# Mutating a minibinder against a Bacteroidota glyoxalase

The target was a glyoxalase from Bacteroidota, possibly one domain of a larger protein. Its binding site lay mainly near the C-terminus, where helices, strand and loops present hydrophobic side chains among charged ones.

Target sequence: MIKGLFETHIEVSNMEEAIAFYSNILNLELAHIDHPRRIAFLWLTPAKKAMLGLWEKPSPIQKRHFAFQCDLEFIRDSAVSWLEKNDLKPYNFLNNGSAEPMVFAWMPAIAIYFDDPDGNSLEFISMLEGQGLPELGVINYVDWLKITETIQKPT

Starting binder, 63 residues: RRLIFRARLEFERNGETYYAYLFDVEDDGEKRLEIFIFKQDGNGRAYVDDDKEFYDITEEFLN

Here is the predicted structure of the unmutated complex.
């Protein structure tokens, strides 16, 4: 039956500029270009497990959202500064004026957001260990750690 | 180790809104109550981590 999401696409206003962004900045592997249709196909990691399509459309494009699976350590330690170094603006799910990554406590997972050049909403996400706590909603990672430490304390 | 949600309580303290989340924590047949308290902080909330503040709130609102 269904085993996973293999392919999705987003609209971009200029295919060549989008290829440069997703390949050179985000380091995705270009798989194929359909020149007559103005579609670029990129592999997601691991290769041949999933694919992103970049479909060229006249501005304004229809904005979409999707998330890249990343290592916890990258999101926790590096993603905000990496995004800023690449002239991207990190934001979190709460849109609270901070770039601090947030935890969706119900998964649980840590995530940070940024936009591509056309305003498509992108996300770096990683699952966290432990039981999900859906009642807690969205909290920052430092608080998530303190809660997990409290749960582990002997009585 | 398994957590069972029991209650979410909302209360005011010194003009600020707080939330308390009560969980049973089960560990190999043993149970204890854990309480996690958050203070409303703009569009988000902040975990009440300070022992004195935590104890004062629990004595005032949760005993």
């Amino acid at each position: 039956m269904i085993k996973g999401l293999f392919e999705t696409h987003i609209e971009v206003s200029n295919m060549e500029e989008a290829i440069a962004f997703y390949s050179n900045i985000l380091n995705l592997e270009l798989a194929h270009i359909d020149h007559p249709r103005r579609i670029a196909f990129l592999w997601l990691t691991p290769a041949k497990k999933a694919m992103l399509g970049l479909w060229e459309k006249p501005s304004p494009i229809q904005k979409r959202h999707f998330a890249f699976q990343c290592d916890l350590e990258f999101i926790r330690d590096s993603a905000v500064s990496w995004l800023e170094k690449n002239d991207l603006k990190p934001y979190n799910f709460l849109n609270n004026g901070s770039a601090e990554p947030m935890v969706f406590a119900w998964m649980p997972a840590i995530a940070i957001y940024f936009d591509d050049p056309d305003g498509n909403s992108l996300e770096f996400i990683s699952m966290l260990e432990g039981q999900g706590l859906p009642e807690l909603g969205v909290i920052n990672y430092v608080d998530w750690l303190k809660i997990t430490e409290t749960i582990q304390k002997p009585t | 180790r398994r957590l069972i949600f029991r209650a979410r309580l909302e209360f005011e303290r010194n003009g600020e809104t707080y939330y308390a989340y009560l969980f049973d924590v089960e560990d190999d047949g043993e149970k204890r109550l854990e309480i996690f308290i958050f203070k409303q902080d703009g569009n988000g909330r902040a975990y009440v981590d300070d022992d004195k503040e935590f104890y004062d709130i629990t004595e005032e609102f949760l005993n």

All structures and binding effects described here were computed, and none was tested by experiment. Each candidate carried one mutation in the binder and was compared with the incumbent, the best design up to that point.

## Candidate 1: D49I

After D49I, the predicted affinity for the target was lower. The binder's loop residue D49 had lain against the target's K146 and formed a salt bridge with it. With isoleucine, no reliable binding pose emerged, plausibly because a hydrocarbon side chain cannot pair with lysine's positive charge.

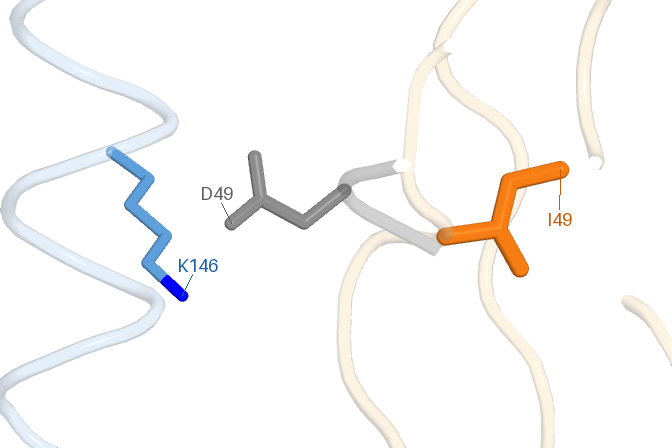
D49I overlaid on the earlier pose near K146, with the old side chain gray, the new one orange and target residues blue. Dashes in these pictures mark polar contacts in a single prediction; the text counts only contacts that most of the models share.

## Candidate 2: Y47F

Once Y47F was introduced, the modelled interaction persisted essentially unaltered. In the binder's fourth strand, both residues made a backbone hydrogen bond to the target's D143 and rested against its D143, K146 and I147. The tyrosine hydroxyl therefore seemed dispensable, but removing it offered no advantage, and the incumbent stayed.

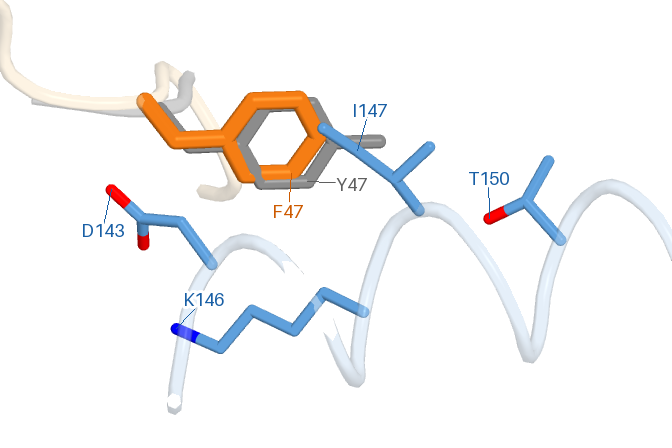
Y47F beside target residues D143, K146, I147 and T150.

## Candidate 3: F5Y

The F5Y variant was predicted to bind less strongly than the incumbent. F5, in the binder's first strand, had packed against the target's E135, whereas the tyrosine variant could not be placed with confidence. The added hydroxyl may have been difficult to fit or costly to withdraw from water.

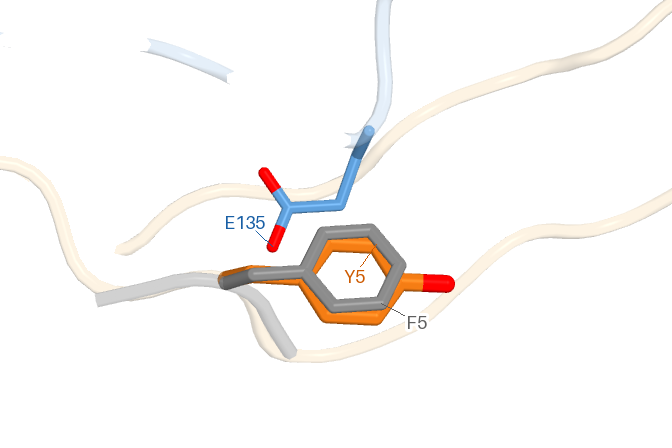
F5Y beside target residue E135.

## Candidate 4: F36V

After F36V, the binder showed approximate parity with the incumbent in predicted affinity. F36, in its third strand, had covered the target's I147, T150 and I151. Valine reached only I147, while the binder's E34 came to touch I151. A smaller hydrophobic residue apparently sufficed, perhaps helped by that compensation, but it was not adopted.

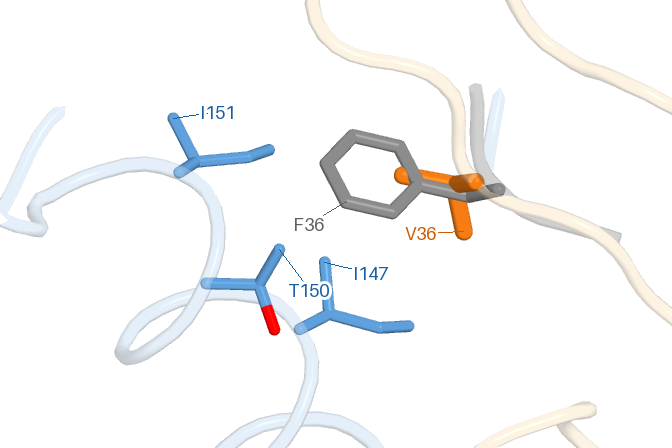
F36V beside target residues I147, T150 and I151.

## Candidate 5: R1W

R1W left the computed affinity much as it was. The binder's N-terminal arginine had packed against the target's I151 and Q152 and hydrogen-bonded to their backbone. Tryptophan lay against the target's Q131 and I151 without those bonds, and the binder's R32 lost contact with target residues K153 and T155. The broad ring may have offset these losses. Arginine was retained.

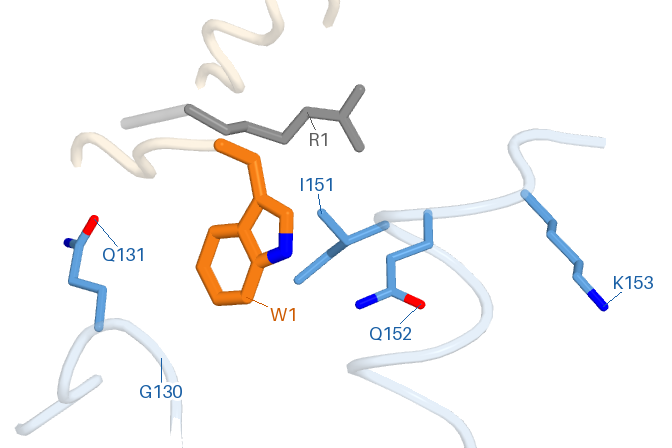
R1W near target residues Q131, I151, Q152 and K153.

## Candidate 6: F36Q

After F36Q, the predicted affinity was lower. The phenylalanine's contacts with the target's I147, T150 and I151 gave way to an uncertain pose. Since valine had been tolerated, polarity was a likelier cause than reduced size: an amide gives up hydrogen bonds to water, and isoleucine side chains cannot replace them.

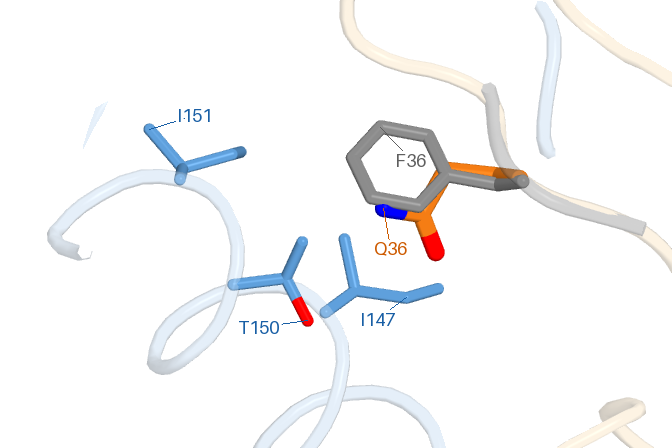
F36Q superimposed on the earlier pose, with target residues I147, T150 and I151.

## Candidate 7: A46T

Once A46T was introduced, the modelled interaction strengthened. Both alanine and threonine, in the binder's fourth strand, merely grazed the target's D143, and the binder's L3 lost its packing against the target's Q131. These contacts did not explain the gain. Threonine favors β-strands and might have steadied this one. The variant became the incumbent.

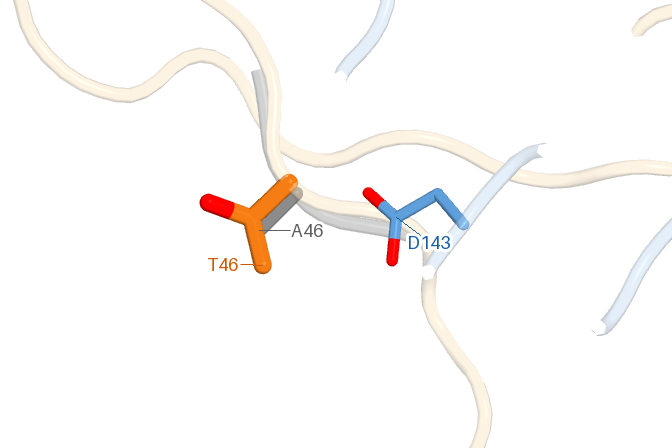
A46T near target residue D143.

## Candidate 8: F5N

The F5N variant was predicted to bind far less strongly than the incumbent. A small polar amide replaced the ring that had leaned on the target's E135, and no dependable pose was found. Asparagine probably supplied too little packing surface, and it is also a poor strand former.

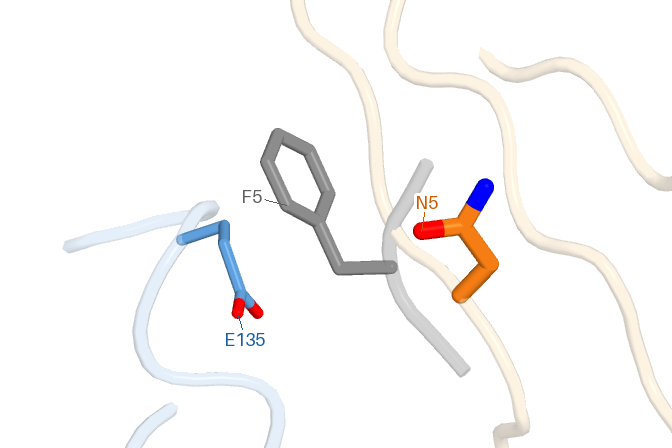
F5N laid over the earlier pose beside target residue E135.

## Candidate 9: Y47L

After Y47L, the binder showed a predicted gain in affinity. Leucine preserved the backbone hydrogen bond to the target's D143 and the packing against its D143, K146 and I147. With the partners unchanged, the cause was uncertain, although a branched aliphatic group may have fitted this helical surface better than either aromatic ring. Y47L joined A46T in the incumbent.

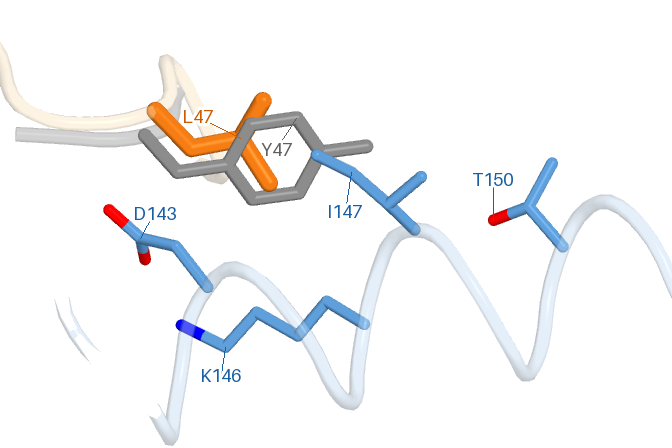
Y47L beside target residues D143, K146, I147 and T150.

## Candidate 10: F11Q

F11Q weakened the computed affinity. Neither residue at this position in the binder's first strand touched the target consistently, yet the binder's F36 lost contact with the target's I151. The effect was presumably indirect, with phenylalanine supporting the binder's fold in a way that glutamine could not.

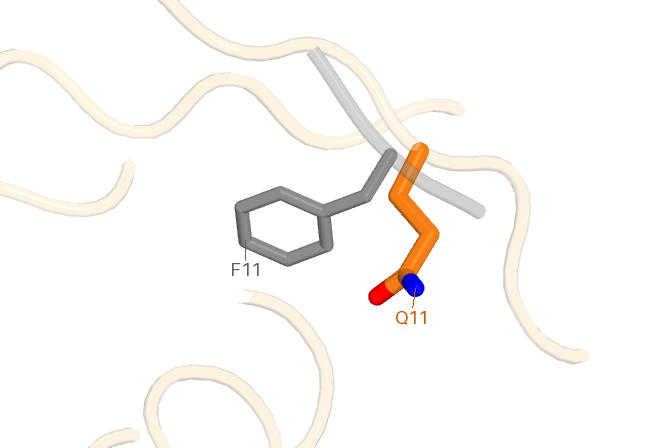
F11Q, with no target residue close enough to be drawn.

## Candidate 11: F5L

After F5L, the predicted affinity was much lower. Leucine still touched the target's E135. The binder's Y21 and R45 even gained hydrogen bonds to the backbone of E135, and R45 formed a backbone pairing with the target's V138. However, the binder's F36 left the target's T150, and its L47 left the target's I147.

The interface seemed to have shifted at the expense of packing on the helix. Together with the tyrosine and asparagine results, this suggested that position 5 needed the particular shape and nonpolar character of phenylalanine.

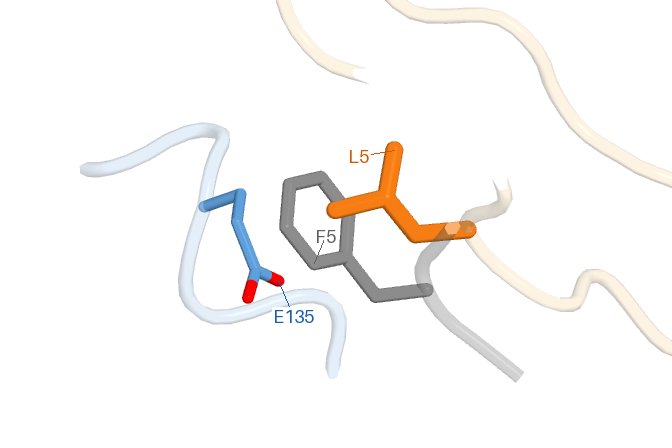
F5L beside target residue E135.

## Candidate 12: R45K

Once R45K was introduced, the modelled interaction strengthened greatly. R45, in the binder's fourth strand, had hydrogen-bonded to the backbone of the target's L136 in the starting design, but in the incumbent it only brushed the target's D143. Lysine restored the bond to L136 and packed against the target's I139, while the binder's N43 gained contact with the target's L94.

Both side chains are positive, so geometry was the likely difference: lysine's slimmer tip could reach the backbone while its hydrocarbon stem lay on isoleucine. R45K was carried forward with A46T and Y47L.

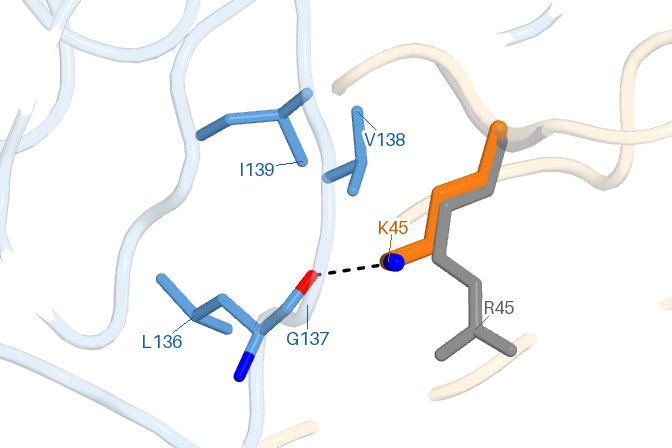
R45K beside target residues L136, G137, V138 and I139.

## Candidate 13: D49E

The D49E variant was predicted to bind less strongly than the incumbent. Glutamate kept the salt bridge to the target's K146, but its extra length brought negative charge close to the target's D143. The binder's R1 exchanged a backbone hydrogen bond at the target's Q152 for one at T148, and the binder's R32 and F36 lost their packing on the target's T155 and T150, respectively. Repulsion from D143 may have disturbed the fit. Considered alongside D49I, this implied that both charge and length mattered.

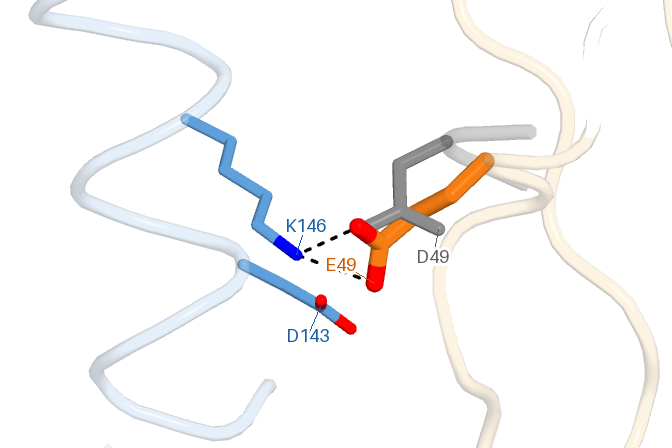
D49E near target residues D143 and K146.

## Candidate 14: K31E

After K31E, the binder's predicted affinity roughly matched the incumbent's. Neither side chain at this third-strand position made lasting contact with the target, which probably explained why charge reversal was tolerated. Elsewhere, the binder's F23 gained packing on the target's E135, and its N43 lost contact with the target's L94. The mutation was not kept.

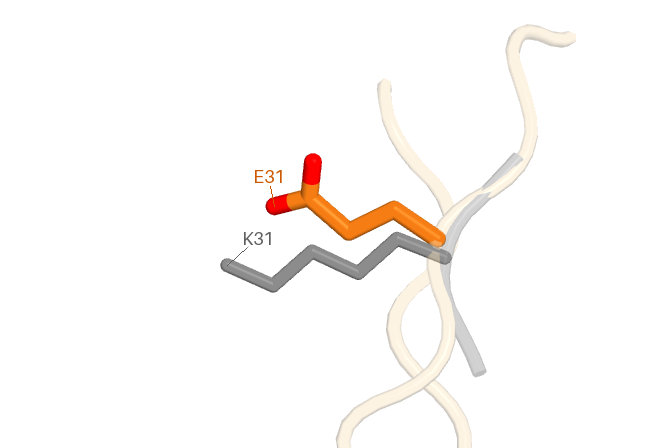
K31E, with no target residue within drawing range.

## Candidate 15: F38Y

F38Y sharply weakened the computed affinity. F38, in the binder's third strand, had nestled among the target's L136, I139 and I147, and the tyrosine variant yielded no trustworthy pose. Its hydroxyl probably crowded this hydrophobic cluster or was buried without a partner. The same chemical difference had mattered little at binder position 47, where the neighbors included charged residues.

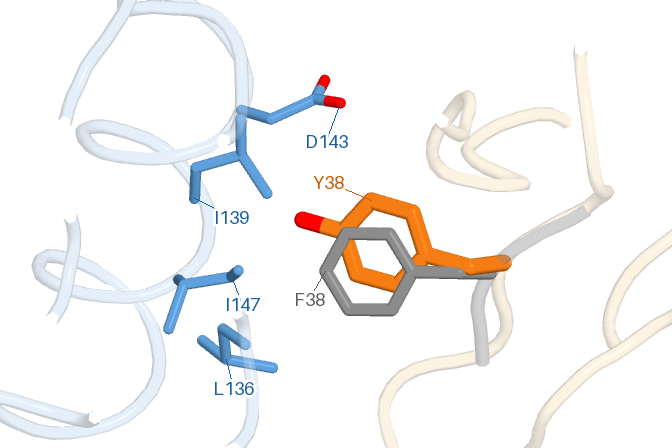
F38Y among target residues L136, I139, D143 and I147.

## Candidate 16: I57V

After I57V, the predicted affinity was lower. Neither residue in the binder's helix engaged the target steadily, although the binder's R32 lost its packing against the target's T155. Removing a methylene group may have loosened the binder's own core, but the contacts gave no clear explanation.

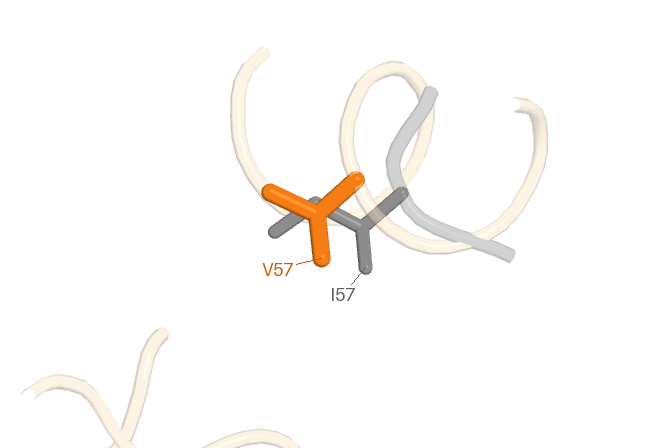
I57V, with no target residue near enough to show.

## Candidate 17: T58L

Once T58L was introduced, the modelled interaction remained about the same. This neighboring helix position made no persistent target contact as threonine or leucine, so the added hydrophobic surface apparently had nothing on the target to cover. The incumbent was unchanged.

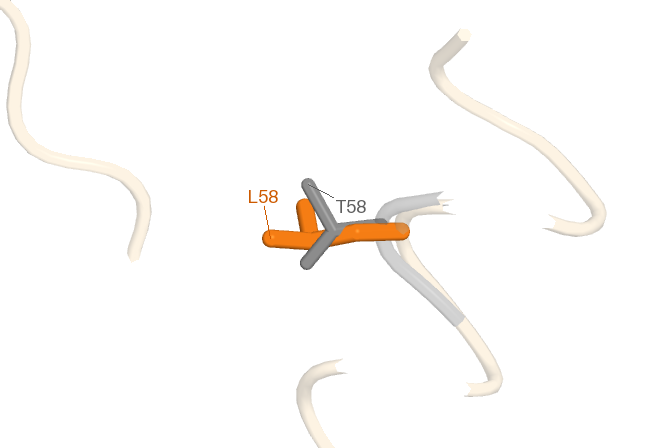
T58L, with no target residue close enough to appear.

## Candidate 18: Q40K

The Q40K variant was predicted to bind about as strongly as the incumbent. Neither glutamine nor lysine, in the binder's third strand, held a contact with the target. The new positive charge evidently found no partner there, and glutamine was kept.

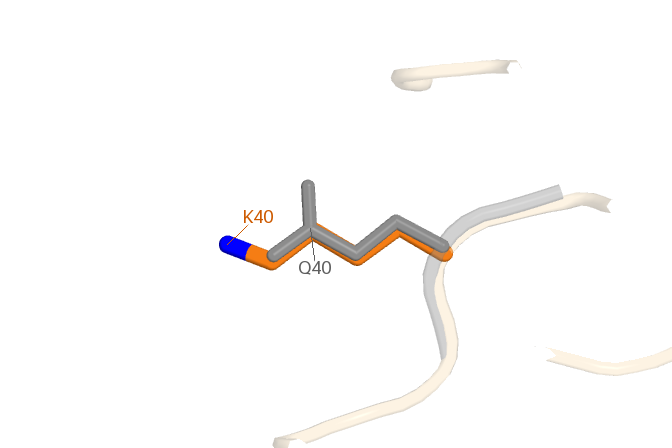
Q40K, with no target residue near enough to be included.

## The resulting design

The best design combined R45K, A46T and Y47L, consecutive mutations in the binder's fourth strand. It was predicted to bind far more strongly than the starting design, with a confidently modelled interface.

Final binder sequence: RRLIFRARLEFERNGETYYAYLFDVEDDGEKRLEIFIFKQDGNGKTLVDDDKEFYDITEEFLN

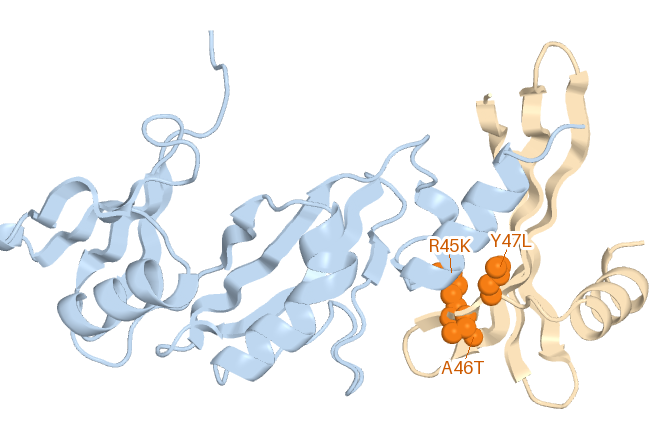
The whole final complex, with the target pale blue, the binder pale orange and the side chains of K45, T46 and L47 as orange spheres.

## What the target wanted from a binder

The predictions favored nonpolar cover for the target's L136, I139, I147 and I151. Binder position 38 needed phenylalanine rather than tyrosine, position 36 accepted phenylalanine or valine, and position 47 did best with leucine. Position 5, against the target's E135, preferred phenylalanine to every replacement tried. The binder's L3, Y21 and F23 extended the packing over the target's Q131 to L136 segment, but were never varied.

Among polar contacts, the predictions favored lysine at binder position 45, reaching the backbone of the target's L136, and a short aspartate at 49, pairing with the target's K146. Threonine was preferred to alanine at binder position 46, for reasons that remained unclear.

The changes to avoid, by the same predictions, were polar groups at binder positions 5, 36 and 38, removal of the charge at 49, and a longer acid approaching the target's D143. The binder's F11 and I57 were also best preserved despite making no steady target contact, whereas the substitutions tried at 1, 31, 40 and 58 made little predicted difference.